# Substitutions in a minibinder against 3-hydroxyacyl-ACP dehydratase

The target is 3-hydroxyacyl-ACP dehydratase from Chitinophagaceae.

Target sequence: MLLENNFYTIESFANEEGIAKATIAINASHKIFEGHFPGAPVVPGVCMMQIIKEFLEKALAGETRLSKADHLKFLAIINPAENNIANIEVKYKINESDIDVTAAITNSTATNFKMKAQFILL

Starting binder: DEYYLTFSEEITNSDGKYYIYYIADPEKKEFKIIIKKKGGKFFVFYKEAENFDEMIEKAIEFLIKYPKIQ

In silico complex, binder last:
């Protein structure tokens, strides 16, 4: 995993009936935040997309490819220096090799990111 | 088509501000990262990727390598 145990650590993970849920601690001292942004760390949008992929792959115990990104909504910033705990929800439905995904990243104050996408199981 | 994805991020380091543009057209299999320095006329970084996943990985790799604070 590109970000797991580097950009974030997992505090809890459960995968039941096509819904993967996790709580993560974001590493506020990560090198990314030196440039994004000095004095006010903000989780990059591409990192939020990558986190969803990593939890989908953990839930499936397999590799995937993002094939469509129907809707991406960046609803609220995450400043991990203020609050480094985030909740991940990945709802997925598999039809053959296609995986329909509806996902969200939230924290105690907001829904930060929502994603509706299709992945391919490799 | 409507699966075309364009968004941008801004990054600040010790030598200035940069804009990162993510351009994806999955139907044409076109995935690009374009980075320009604020006030610059040319790309300081241009990368093509084969898919969304590679595009995202290359973007994260850039974010790790180039943030500098003086």

All structures and effects on binding described here come from computational prediction, not from laboratory measurement.

## L to V at position 5

Problem: Binder L5, in the first strand, grazes target L72. Does changing it to V disrupt the binder's association with the target?

Solution: No, predicted association is essentially unaffected. V5 brushes target A69 instead, and so marginal a contact probably contributes little either way. The starting binder remains the current lead.

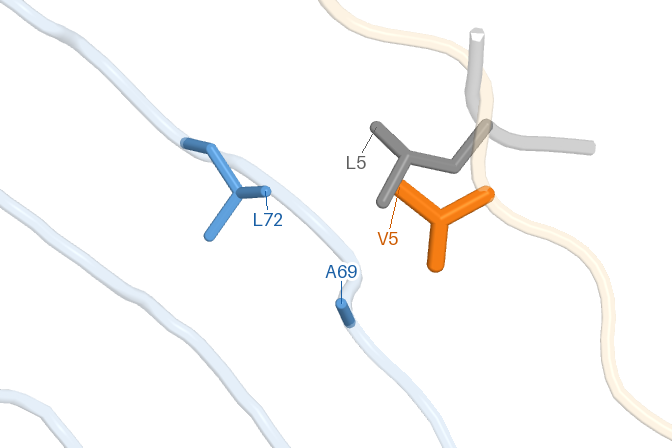
L to V at position 5 near target A69 and L72, with the old side chain gray, the new one orange and target residues blue. In every panel, a dashed line is a polar contact in that particular model; the description keeps to bonds found in a majority of the models.

## E to S at position 9

Problem: Binder E9, in the first strand, lies against target P44 and hydrogen-bonds to the backbone of target G45. Would S here disrupt binding?

Solution: Yes, predicted binding weakens. S9 only skims target H36, and binder F7 loses contact with target F74. Serine is probably too short to reach the backbone that glutamate engages.

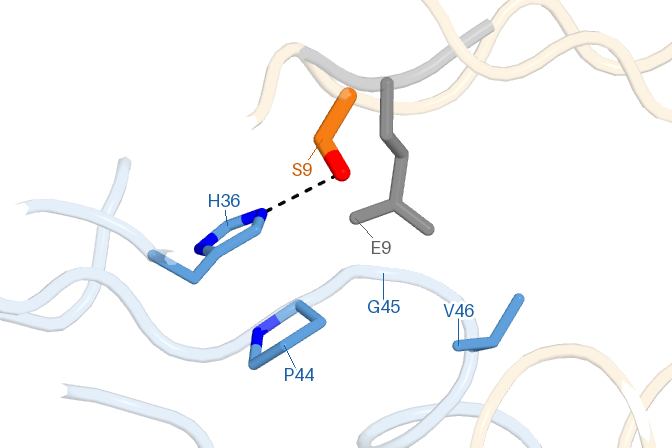
E to S at position 9, with target H36, P44, G45 and V46.

## E to D at position 57 and I to V at position 60

Problem: In the binder's helix, E57 touches target L2, while I60 nestles among target L2, L3, V46, C47 and Q50. Which binds more strongly, the current lead or a variant with D57 and V60?

Solution: The current lead, by a wide predicted margin. The variant cannot be placed reliably on the target. Shortening I60 may leave a gap in a largely hydrophobic patch, but the two substitutions cannot be judged separately.

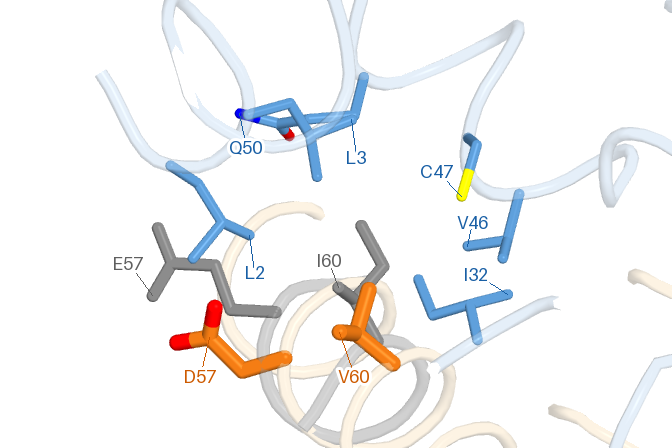
E to D at position 57 and I to V at position 60, with target L2, L3, I32, V46, C47 and Q50.

## F to W at position 7 and I to V at position 11

Problem: In the binder's first strand, F7 rests on target V46 and F74, and I11 grazes target G35, H36 and F37. Is the combination of W7 and V11 favourable or unfavourable for binding?

Solution: Neither; it is predicted to be neutral and is not kept. W7 meets target M49, L72 and F74, while V11 still skims G35 and F37. This hydrophobic surface seems to accommodate either aromatic ring.

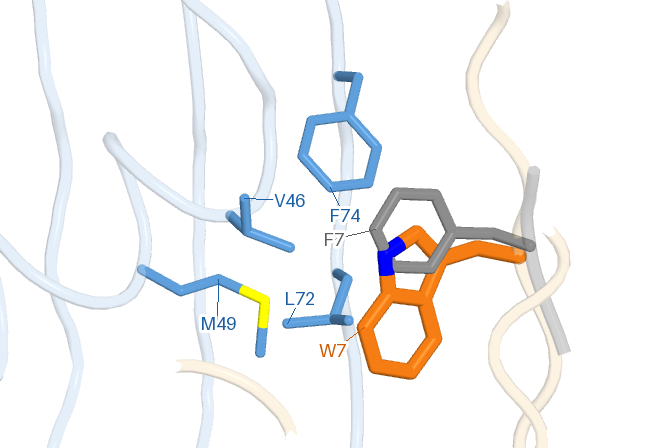
F to W at position 7, with target V46, M49, L72 and F74.

## N to E at position 51

Problem: Binder N51, in the loop before the helix, leans on target R65. Does E here disrupt association?

Solution: Yes, modelled association suffers. E51 hardly reaches R65 and forms no salt bridge. Opposite charges help most when geometry lets them meet, and the shorter asparagine may simply fit better.

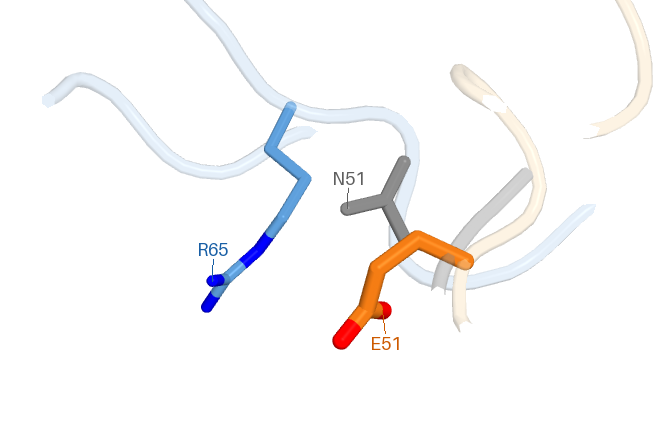
N to E at position 51, with target R65.

## I to E at position 64

Problem: Binder I64, on the helix, contacts target H30 and I32. Would E here disrupt binding?

Solution: No, predicted binding looks undisturbed, and the current lead stays. E64 keeps both contacts and adds target K31. The site may be exposed enough for glutamate's carbon chain to pack while its charge stays in water.

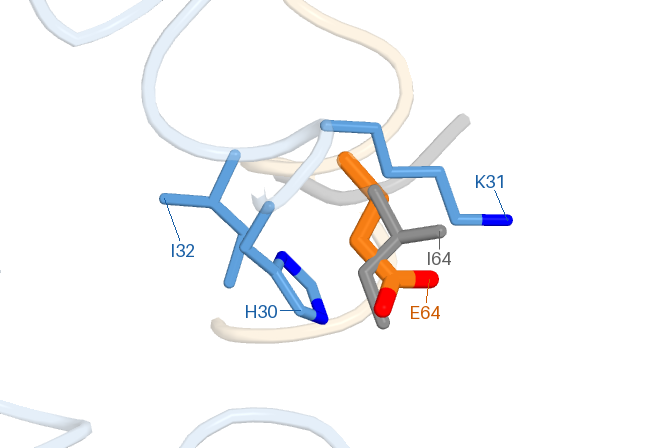
I to E at position 64, with target H30, K31 and I32.

## F to W at position 52

Problem: Binder F52, early in the helix, covers target L66, S67, K68 and A69. Rank a variant with W here against the current lead: which binds more strongly?

Solution: Neither; they look equivalent in the prediction, so F52 stays. W52 retains target L66 and A69 but exchanges S67 and K68 for M49, apparently an even trade.

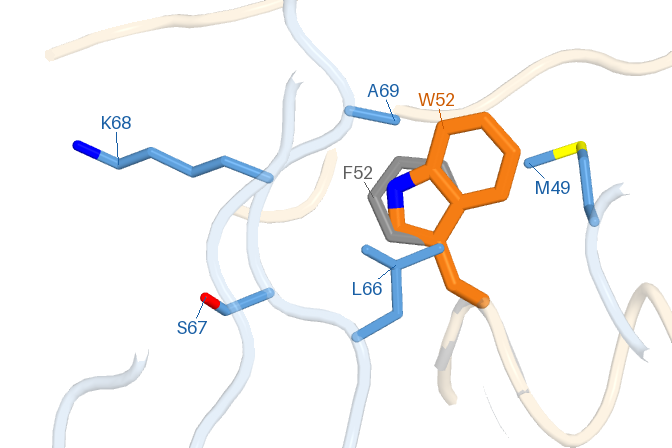
F to W at position 52, with target M49 and L66 through A69.

## L to V at position 63

Problem: Binder L63, on the helix, sits against target I32 and P44. State whether V here is favourable or unfavourable for binding.

Solution: It is predicted to be unfavourable, and no dependable bound arrangement emerges. Valine has less reach and, being branched near the backbone, suits helices less well than leucine. Either could explain the loss.

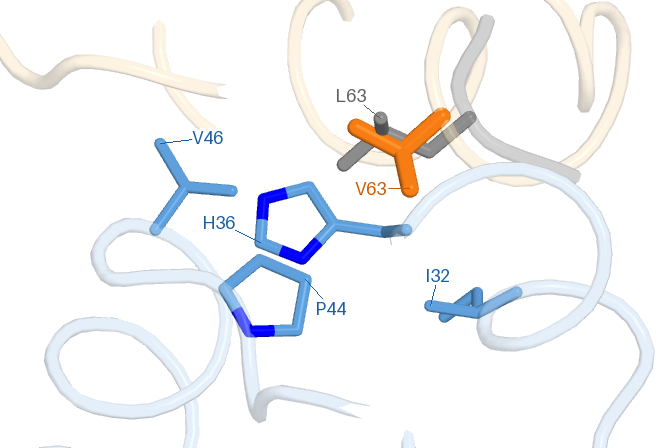
L to V at position 63, with target I32, H36, P44 and V46.

## P to K at position 67

Problem: Binder P67, near the helix's end, touches target K31 and E34. Does K here disrupt association?

Solution: No, predicted association is greatly promoted, and this variant becomes the current lead. K67 forms a salt bridge with target E34, and binder N13 gains a hydrogen bond to the backbone of target A40. The charge pair is a plausible cause, and removing proline may also regularize the helix. The N13 bond alone seems insufficient, since it also appears in the neutral V5 variant.

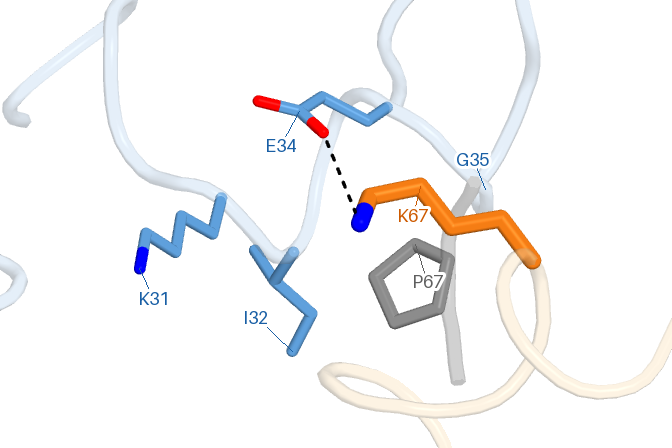
P to K at position 67, with target K31, I32, E34 and G35.

## E to D at position 9

Problem: In the current lead, binder E9 bonds to the backbone of target G45 and touches target F74. Would D here disrupt binding?

Solution: Yes, binding is predicted to fall. D9 keeps the G45 bond and lies against target H36 and P44, but binder N13 and Y18 lose target A40 and F37, respectively. Holding that bond with a shorter side chain may pull neighbouring residues out of place.

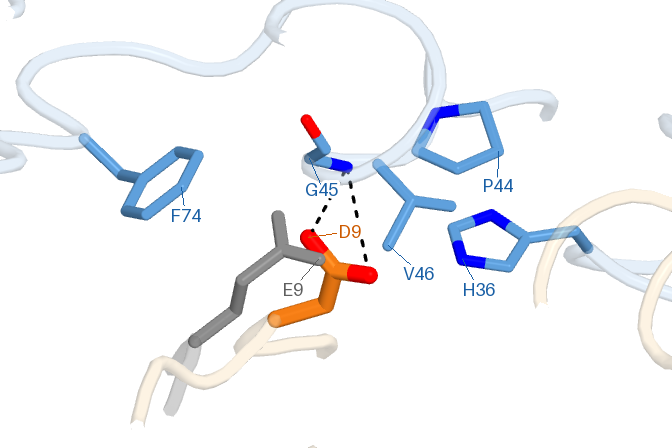
E to D at position 9, with target H36, P44, G45, V46 and F74.

## I to F at position 11 and K to N at position 67

Problem: Binder I11 now rests on target F37 and V42, while binder K67 pairs with target E34. Which binds more strongly, the current lead or a variant with F11 and N67?

Solution: The current lead is predicted to be stronger. The variant shifts on the target, with F11 only brushing target G35, H36 and F37. N67 bonds to the backbone of target K31 and touches G35, but the salt bridge is gone. Lost charge pairing, a poorly fitting ring, or both could be responsible.

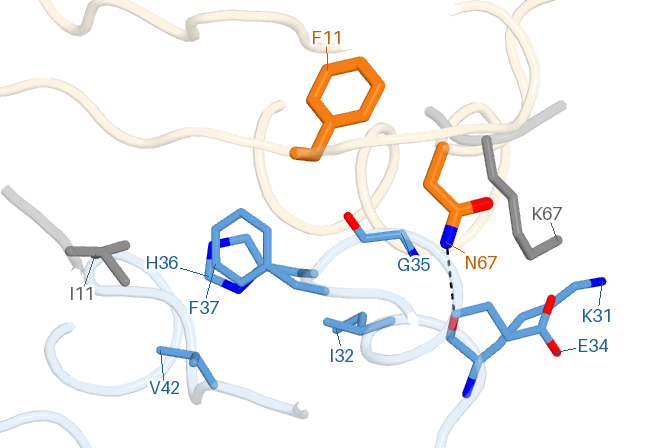
I to F at position 11 and K to N at position 67, with target residues including K31, E34, F37 and V42.

## Y to L at position 4 and I to M at position 64

Problem: Binder Y4, in a loop, has no consistent target contact, while binder I64 touches target H30 and I32. Is the combination of L4 and M64 favourable or unfavourable?

Solution: Unfavourable, according to the prediction. M64 keeps the same partners, and L4 also stays clear of the target. The contacts do not explain the decline or show which substitution causes it.

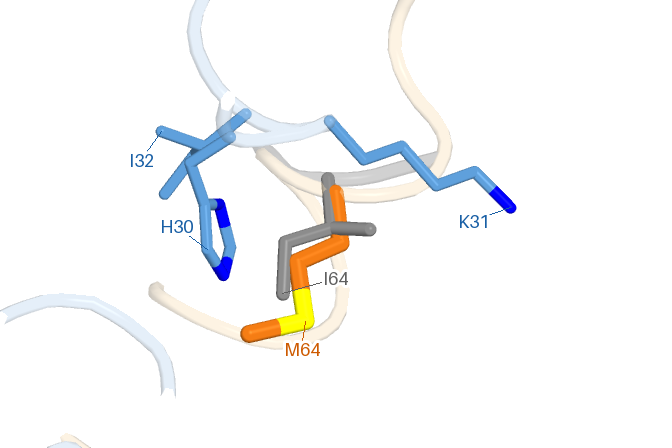
I to M at position 64, with target H30, K31 and I32.

## E to V at position 9

Problem: Binder E9 contacts target F74 and the backbone of target G45. Does V here disrupt association?

Solution: Yes, predicted association is severely disrupted. V9 merely grazes target I77, and binder F7, N13 and L63 lose target V46, A40 and I32, respectively. Valine's side chain cannot hydrogen-bond. Together with S9 and D9, this suggests that the site needs both glutamate's carboxylate and its length.

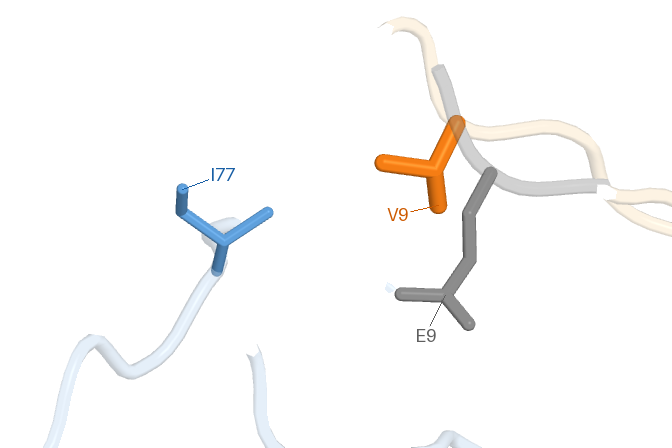
E to V at position 9 near target I77, with the old binder laid onto the new pose.

## E to P at position 2 and K to D at position 68

Problem: Neither binder E2, in a loop, nor binder K68, on the helix, touches the target consistently. Would P2 and D68 together disrupt binding?

Solution: No, they enhance predicted binding, and this variant becomes the current lead. P2 stays off the target, while D68 forms a salt bridge with target K31. Binder N13 and S14 gain hydrogen bonds to the backbones of target P38 and G39, respectively. Reversing the charge near K31 is an attractive explanation, though a contribution from P2 cannot be excluded.

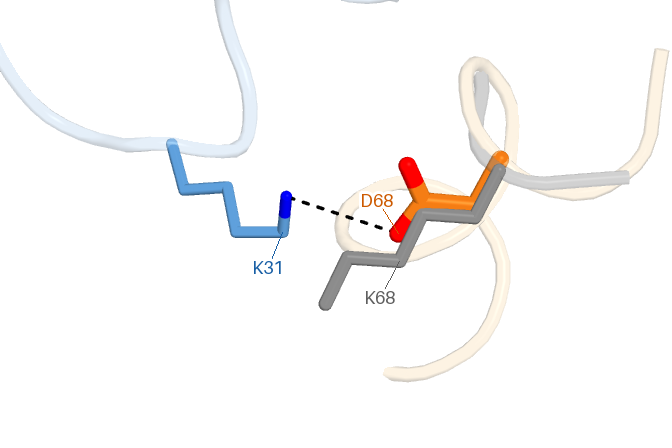
K to D at position 68, with target K31.

## E to P at position 10

Problem: Binder E10, in the first strand, has no lasting target contact in the current lead. Rank a variant with P here against that lead: which binds more strongly?

Solution: The current lead is expected to bind more strongly. P10 touches target F74, but binder E9 loses that contact and binder N13 loses both backbone bonds. Proline lacks an amide hydrogen and restricts the backbone, so it probably distorts the strand.

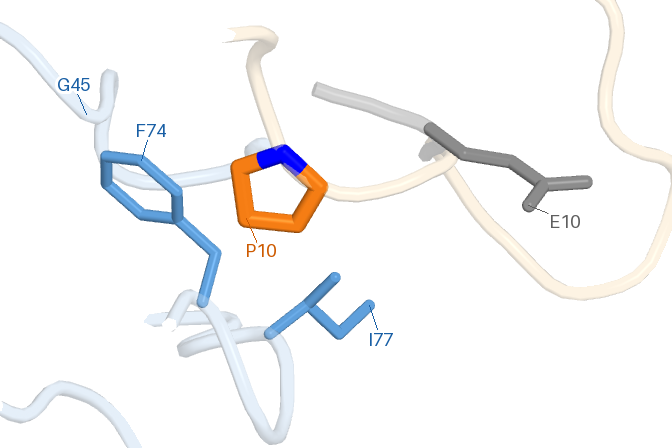
E to P at position 10, with target G45, F74 and I77.

## N to F at position 13 and I to V at position 60

Problem: Binder N13 bonds to the backbones of target P38 and A40, while binder I60 contacts target L3, V46, C47 and Q50. Is the combination of F13 and V60 favourable or unfavourable?

Solution: Strongly unfavourable in the prediction. F13 finds no stable partner, and V60 touches target L2, L3 and V46 but misses C47 and Q50. Lost hydrogen bonds and looser packing may both matter. Both variants containing V60 fare much worse, although neither isolates it.

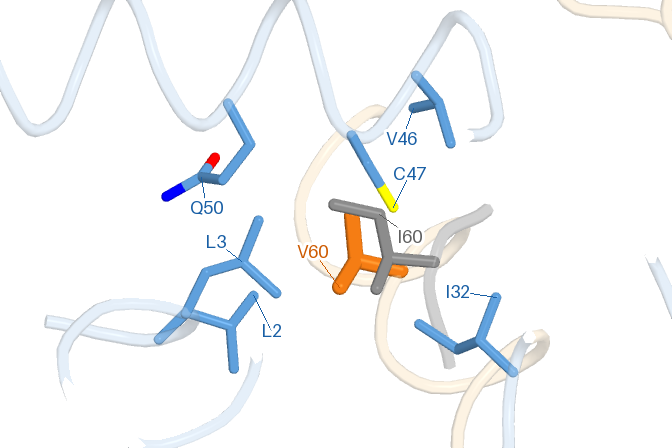
I to V at position 60, with target L2, L3, I32, V46, C47 and Q50.

## What this target wants from a binder

The best design carries P to K at position 67, E to P at position 2 and K to D at position 68. It has a confidently modelled interface and is predicted to bind far better than the start.

Final binder: DPYYLTFSEEITNSDGKYYIYYIADPEKKEFKIIIKKKGGKFFVFYKEAENFDEMIEKAIEFLIKYKDIQ

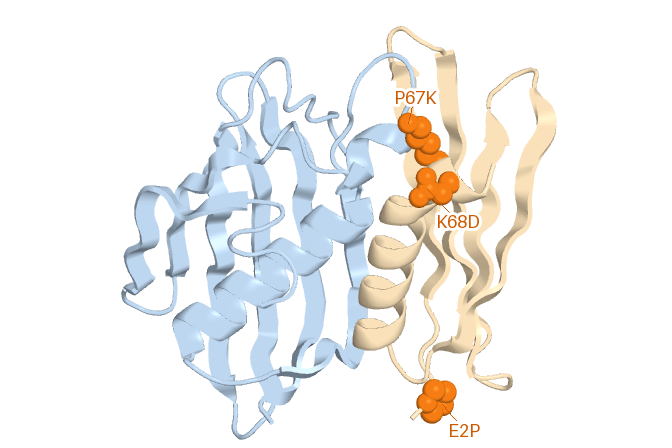
The whole final complex, with the target pale blue, the binder pale orange and side chains that differ from the start as orange spheres.

The predictions favor a hydrophobic centre, with binder F7, Y22, I56, A59 and I60 gathered around target V46, and binder L63 against target I32 and P44. Binder I11, Y18 and I20 cover target F37. Aromatic residues suit binder positions 7 and 52, where tryptophan brings no evident gain, and position 64 tolerates glutamate.

Around this centre, the predictions favor polar groups with the right reach. Binder E9 bonds to the backbone of target G45, and binder N13 and S14 to that of the target loop from P38 to A40. Binder N51 rests on target R65. Charges are best matched locally, with binder D53 beside target K53, binder K67 beside target E34, and binder D68 beside target K31.

The predictions argue against shortening binder E9, L63 and probably I60, placing proline at strand position 10, or using glutamate at position 51. Phenylalanine at position 11 or 13 also warrants caution, though each appears only alongside another substitution.